Q: The target is a STAS domain-containing protein from Bacillaceae: MAKIENMTDNGGYVIDVKVTSKTVYMNVVGAFTPDQADKFHQDYEKQIGSISTIDYVLQVDCKDMKVINQEMTPKLTQSFELYKKSGFKKIEFLINNNVVIKMQLNRIAKTVDLPNYEIIGA

The starting minibinder is: NLSPKEEEKETERGLKKFLRKVMAKMKAKGLEGKLLEEGVDEWIRNNISVGEEDLKIIRKVLKKLLAQ

Folding the sequences together gives this model.
């Protein structure tokens, strides 16, 4: 399955469905604009629409993500709602040992009651 | 694996590291003392999305750093 890449100087994403390892690998970099967040949600749904997500692990690589400001909180919450709705076997957030990012991810995960997630530091 | 108390101390350590970076930004703008504390708090509220419980924890750690 072809991966989707949408990178700009300020940030972007990769969505890579790895059928052999049954992993959806996503890399989230920098800071999204609202338009990039909307495009990300569209591309996410396109990529997972052809797989049986219950058999897959979702890996969200946040190691190069910037801390989230208040303007973008609704978009991140919407992303987490999509992850919850998708029904993955497990959701892994990969971070560099950044406590503020960890606090933000945990807060949003709790807000949407995200199941079966883990935040993994480096 | 860390116990709950050890995780709490690790979180405090990470927050101190983050807060020292913000303090450096505010000091570079010439803020000191009470104005430094207020500047850091304002920067966080305006630039970082955190909940009320997290903000209380951050403010507590900030006061500890400023008391050093």
């Amino acid at each position: 399955m072809a991966k989707i890449e949408n990178m700009t100087d300020n940030g972007g994403y990769v969505i890579d469905v790895k059928v052999t390892s049954k992993t959806v690998y996503m890399n989230v970099v920098g800071a999204f604009t609202p338009d990039q967040a909307d495009k990300f949600h569209q591309d996410y749904e396109k990529q997972i629409g052809s797989i049986s997500t219950i058999d897959y692990v979702l890996q969200v690589d946040c190691k190069d993500m910037k801390v989230i400001n208040q303007e973008m909180t609704p978009k991140l919450t919407q992303s987490f709602e999509l992850y919850k709705k998708s029904g993955f076997k497990k959701i892994e957030f990969l971070i560099n040992n950044n406590v503020v990012i960890k606090m933000q991810l945990n807060r949003i995960a709790k807000t949407v009651d995200l199941p079966n997630y883990e935040i993994i530091g480096a | 694996n860390l116990s709950p108390k050890e995780e709490e101390k690790e979180t405090e350590r990470g927050l101190k590291k983050f807060l020292r970076k913000v303090m450096a930004k505010m000091k570079a703008k010439g803020l000191e003392g009470k104005l430094l504390e207020e500047g850091v708090d304002e920067w966080i509220r305006n630039n970082i999305s955190v909940g009320e419980e997290d903000l209380k924890i951050i403010r507590k750690v900030l006061k500890k750093l400023l008391a050093q």

A: All structures here, and all verdicts on whether a swap helps, harms or maintains binding, are computed rather than measured.

Q: What happens with L15F, S49L and G51N in the binder?

A: This candidate is less likely to bind, by the model. Originally, binder Leu15 rests against target Val99 and Met103, and Gly51 grazes target Arg107. The binder's loop residue Ser49 hydrogen-bonds to target Thr73 and Arg107, while its backbone bonds to target Ile68, Gln104 and Arg107. The candidate cannot be placed reliably. Losing the serine hydroxyl may matter, but the swaps are not separated. The start remains the working design.

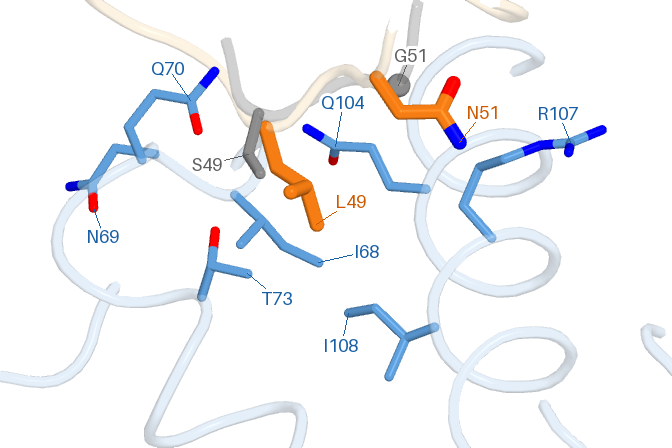
S49L and G51N near target Ile68, Thr73 and Arg107, with old side chains gray, new ones orange and target residues blue. Each close-up shows one of several predicted models, with close polar atoms joined by dashes; the description keeps to bonds found in a majority of the models.

Q: What about N46K with D54E?

A: The pair is predicted to improve binding and enters the working design. In binder helix 3, Asp54 lies against target Met103. Glu54 keeps that contact and adds packing and a salt bridge with target Arg107, plausibly because its extra methylene extends the acid's reach. Binder Lys46, in helix 2, gains a faint contact with target Gln70, and Ser49 stops leaning on target Asn69. The salt bridge is the likelier contributor, though neither swap is isolated.

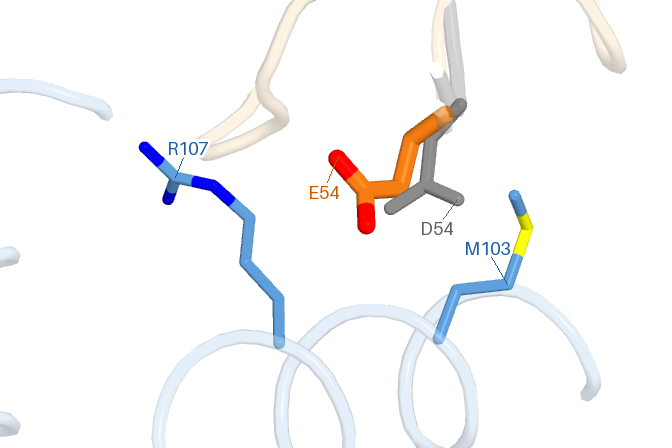
D54E beside target Met103 and Arg107.

Q: How does I58Y fare?

A: Its predicted effect is strongly positive, and it is carried forward. In binder helix 3, Ile58 sits against target Met103, whereas Tyr58 only skims target Val100 and Met103. In the binder loop, the Ser49 backbone gains a hydrogen bond to target Arg107, and the Ile48 backbone loses one to target Gln70. The credit belongs to tyrosine, but these contacts do not explain so large a gain.

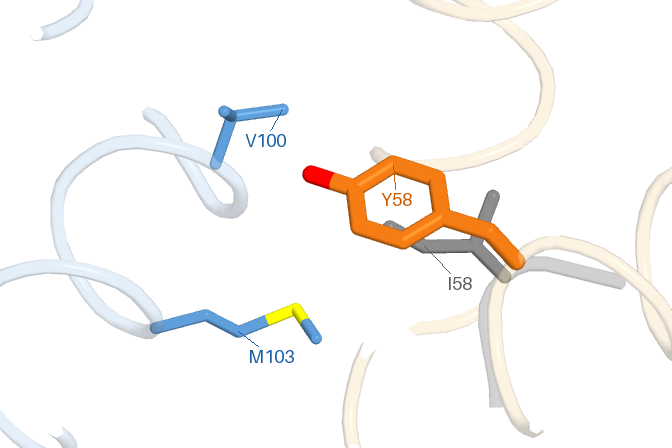
I58Y beside target Val100 and Met103.

Q: And L15I, W43Y and V50S together?

A: They are computed to be favorable, and all join the working design. In binder helix 1, Ile15 keeps leucine's contact with target Met103 but not Val99. Binder position 43 has no steady contact before or after, and Ser50 brushes target Gln70 as well as the Arg107 that valine reached. Binder Tyr58 now settles against target Met103, which may account for the benefit.

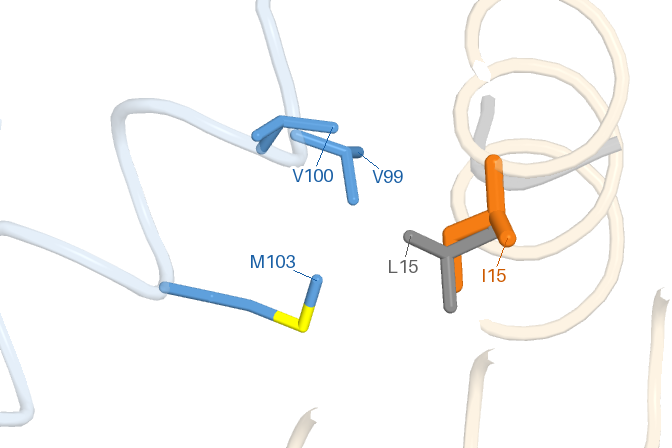
L15I with target Val99, Val100 and Met103.

Q: What do E10S and F18D do?

A: They are predicted to impair binding severely. In binder helix 1, Glu10 only grazes target Asn97, while Phe18 covers target Val100. No dependable complex emerges afterward. Putting a charge against that nonpolar surface is the likelier cause, since an acid is costly to strip of water.

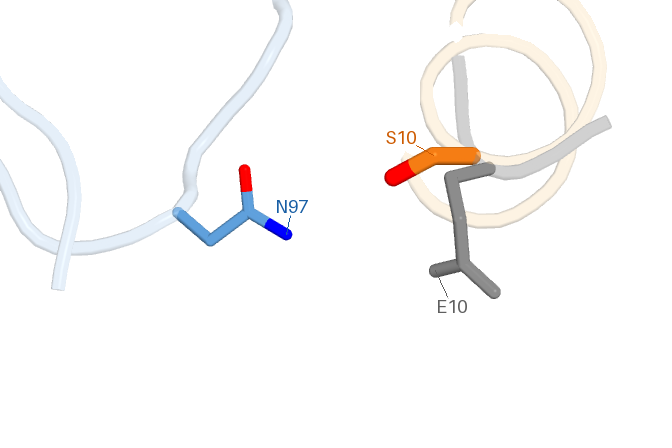
E10S near target Asn97, overlaid on the earlier design's pose.

Q: How about T11S with S49A?

A: By the model, this candidate is far less likely to bind, and its placement is uncertain. Binder Thr11, in helix 1, contacts target Val99, and serine lacks its methyl group. Alanine at binder position 49 removes the hydroxyl that bonds to target Thr73 and Arg107. Either loss could contribute.

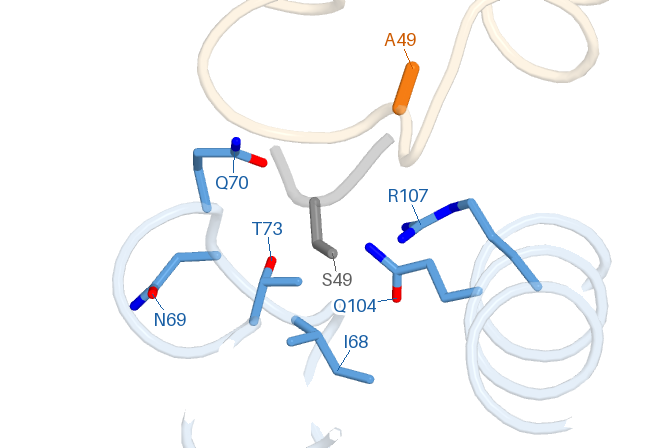
S49A overlaid on the earlier pose, near target Ile68, Thr73 and Arg107.

Q: What comes of N47I and E54D?

A: The predicted effect is strongly negative. Binder Asn47, in helix 2, shares a backbone hydrogen bond with target Gln70; Ile47 instead leans on target Asn69. Binder Asp54 keeps the salt bridge to target Arg107 but loses the packing against it. Binder Ser49 lets go of target Ile68, and Thr11 of target Val99. New contacts, including binder Ile48 with target Val100 and Gln104, suggest a shifted loop that fits less well.

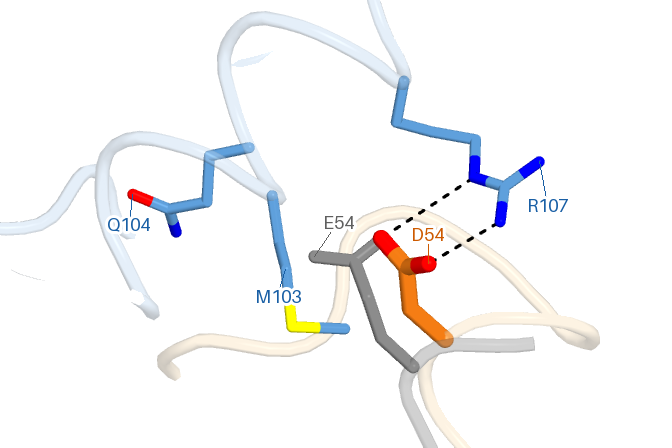
E54D with target Met103, Gln104 and Arg107.

Q: What does F18I do alone?

A: It is computed to be highly unfavorable. Binder Phe18 rests on target Val100, and with isoleucine there is no trustworthy bound arrangement. Hydrophobicity alone seems insufficient here; the ring's size or flat shape probably matters.

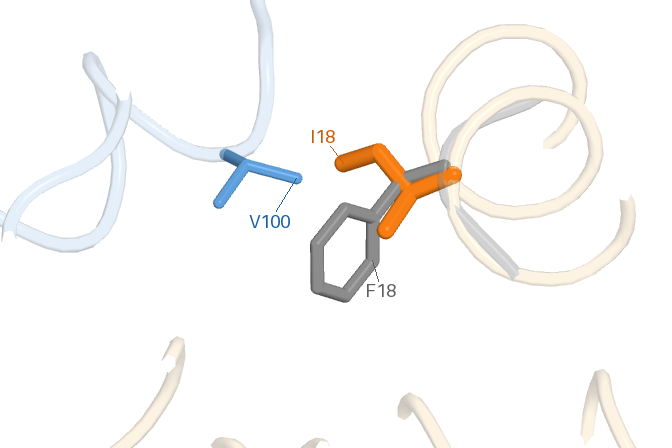
F18I beside target Val100, overlaid on the earlier pose.

Q: And K46N with S50I?

A: Together they are predicted to impair binding greatly. Binder position 46 brushes target Gln70 as either lysine or asparagine. In the binder loop, Ile50 keeps serine's light touch on target Arg107 but loses that on Gln70. Such small contact changes leave the result unexplained.

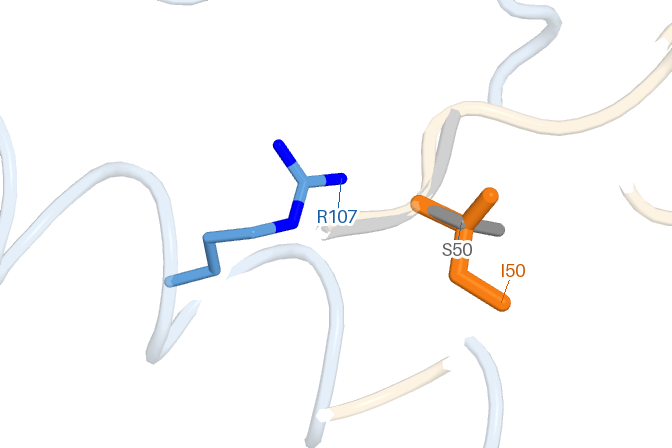
S50I beside target Arg107.

Q: How does F18V turn out?

A: The model makes this candidate much less likely to bind and cannot settle its position. Valine is smaller still than isoleucine, so it plausibly also fails to replace the binder ring's coverage of target Val100.

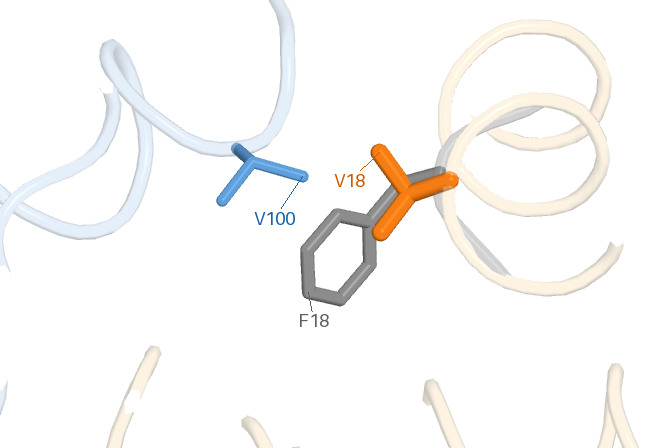
F18V overlaid on the earlier pose, next to target Val100.

Q: What about S49D, S50F and Y58L?

A: The combination is computed to be very unfavorable. Binder Asp49 retains hydrogen bonds to target Ile68, Thr73 and Gln104, and makes a salt bridge with target Arg107 in place of serine's hydrogen bonds. Binder Phe50 gains packing against target Val100 and Gln104, while Leu58 scarcely reaches target Met103. Losing tyrosine's contact there may hurt, but no swap is isolated. Attractive new contacts do not guarantee a better prediction.

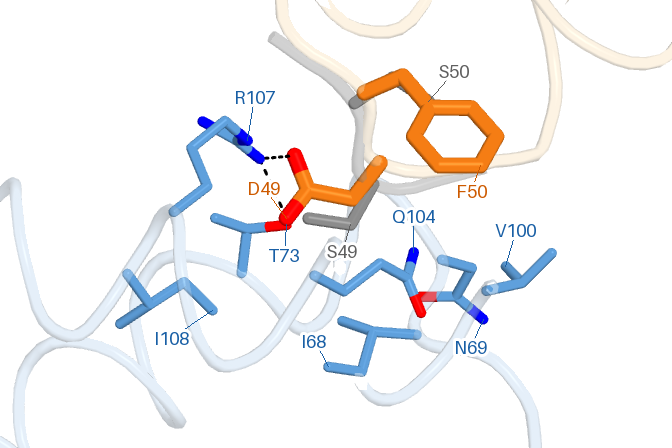
S49D and S50F among target Ile68, Thr73, Val100, Gln104 and Arg107.

Q: What follows from E10L, R45D and G51A?

A: Their predicted effect is large and negative. Binder Glu10, Arg45 and Gly51 have only glancing contacts with target Asn97, Gln70 and Arg107, respectively, and the candidate has no reliable placement. Altered charge or reduced loop flexibility could be responsible; the contacts do not say.

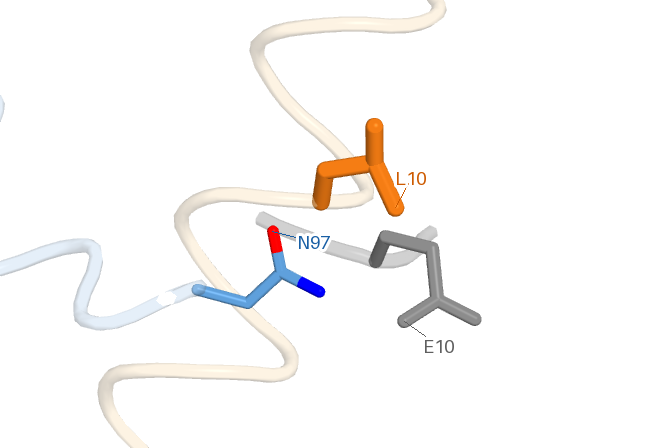
E10L near target Asn97.

Q: And F18Q with K46R?

A: Binding is much less likely, by the model, and no clear complex results. Arginine preserves the charge of binder Lys46, which only skims target Gln70. Glutamine puts a polar amide where binder Phe18 meets target Val100, making it the stronger suspect given the other swaps there.

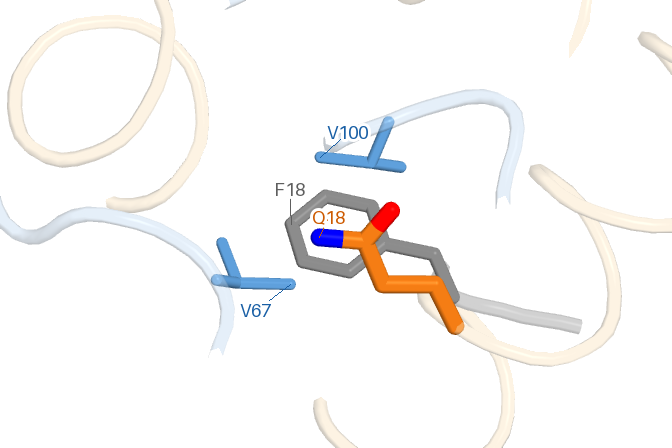
F18Q near target Val67 and Val100, overlaid on the earlier pose.

Q: What does R45L do?

A: It is predicted to impair binding sharply, leaving the binder's position unresolved. Arg45, in binder helix 2, makes only slight contact with target Gln70, which does not explain the loss. Its positive charge may matter, since both leucine and the earlier aspartate remove it.

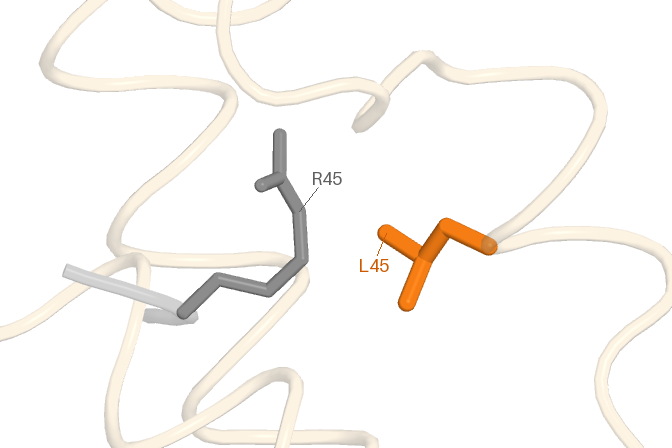
R45L overlaid on the earlier pose, with no target residue close enough to draw.

Q: How do E7S, I15K and I57F fare?

A: They are computed to be strongly unfavorable, with no credible bound arrangement. Binder Glu7 has no steady target contact, Ile15 presses against target Met103, and Ile57 grazes that same methionine. A charged lysine at this greasy contact is a plausible cause, though the bulkier phenylalanine could also interfere.

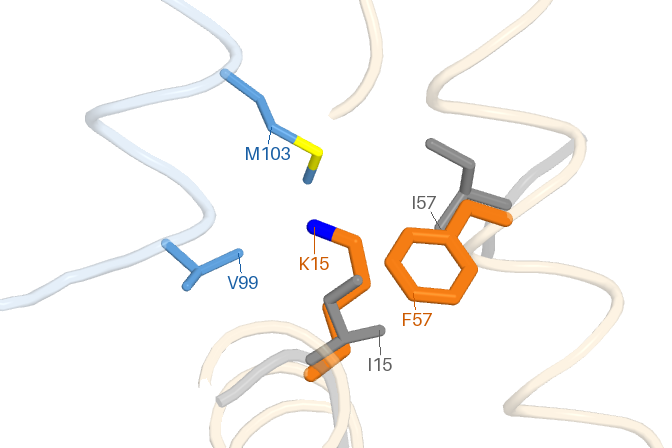
I15K and I57F overlaid on the earlier pose, near target Val99 and Met103.

Q: What about N47Y with Y58E?

A: The predicted effect is heavily negative, and the new contacts cannot be established. Binder Asn47 makes the backbone bond to target Gln70, and Tyr58 lies against target Met103. A bulky ring might disturb the former, while glutamate is a poor partner for methionine.

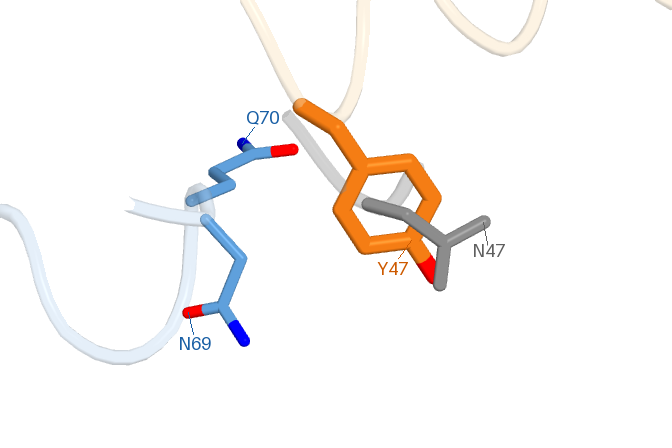
N47Y beside target Asn69 and Gln70.

Q: And N47S by itself?

A: This candidate is far less likely to bind, according to the model, which finds no dependable placement. Serine could in principle make the same backbone bond to target Gln70. The binder's asparagine may therefore support the local backbone shape, an inference that also fits the isoleucine and tyrosine candidates.

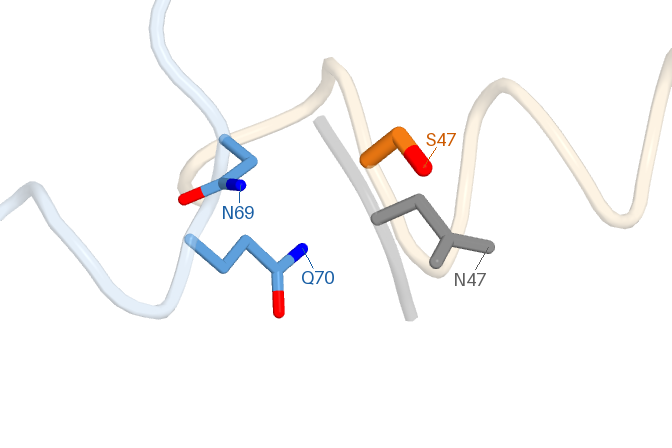
N47S beside target Asn69 and Gln70.

Q: What happens with E10D?

A: It is computed to be about neutral, and the working design keeps Glu10. Either acid lightly touches target Asn97, so side-chain length appears to matter little at this peripheral site when the charge is preserved.

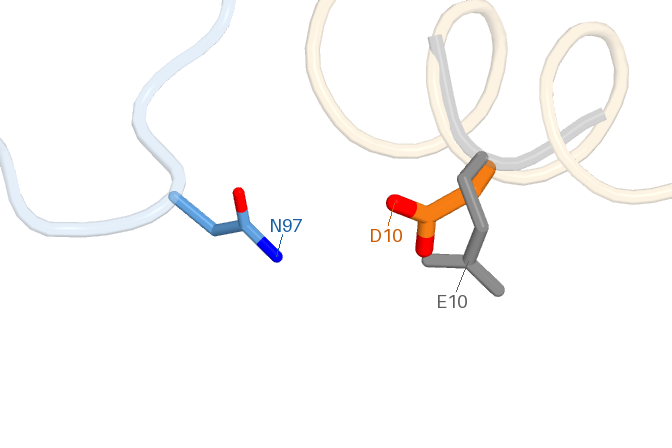
E10D near target Asn97.

Q: How about I15Y with G51V?

A: They are predicted to impair binding substantially, and no reliable complex emerges. Tyrosine may be too bulky where binder Ile15 meets target Met103. Valine may strain the loop at binder Gly51, which grazes target Arg107. Their effects cannot be separated.

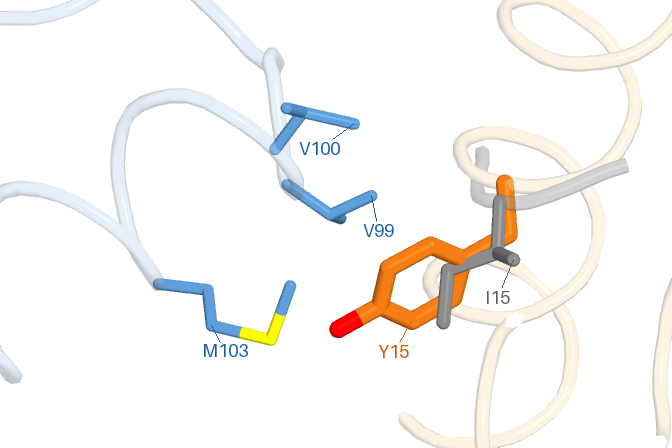
I15Y with target Val99, Val100 and Met103.

Q: Which design is best overall?

A: The working design carrying L15I, W43Y, N46K, V50S, D54E and I58Y. By the model, it is far more likely to bind than the start, and its interface is predicted with confidence.

Its sequence is: NLSPKEEEKETERGIKKFLRKVMAKMKAKGLEGKLLEEGVDEYIRKNISSGEEELKIYRKVLKKLLAQ

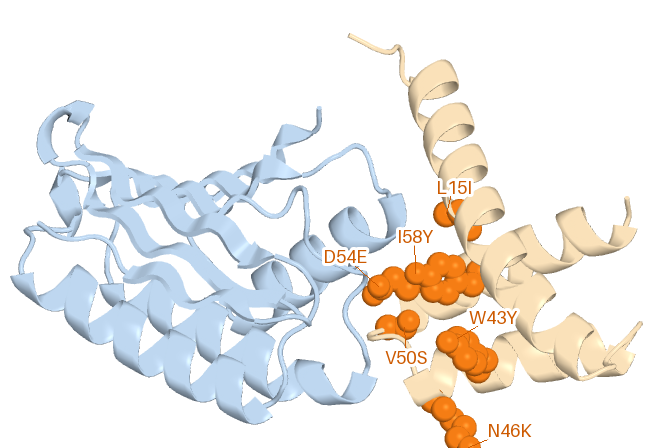
The final complex, with the target pale blue, the binder pale orange and side chains that differ from the start as orange spheres.

Q: What does this target want from a binder?

A: The predictions favor covering the target's nonpolar helical patch: binder Thr11 on target Val99, Phe18 on target Val100, and Ile15 and Tyr58 on target Met103. Single swaps support the aromatic rings at 18 and 58, while grouped swaps suggest a medium-sized aliphatic side chain at 15.

They also favor a closely fitted loop region, with binder Asn47 and Ser49 pairing backbones with target Gln70 and Ile68, binder Ile48 against target Val67, and the Ser49 hydroxyl bonding to target Thr73 and Arg107. Binder Glu54 appears well suited to both lie against that arginine and balance its charge.

The predictions disfavor smaller aliphatic residues at binder position 18, serine at 47 and leucine at 45. Less certainly, because the swaps come in groups, they disfavor charges facing the nonpolar patch and replacements for binder Ser49 or Gly51.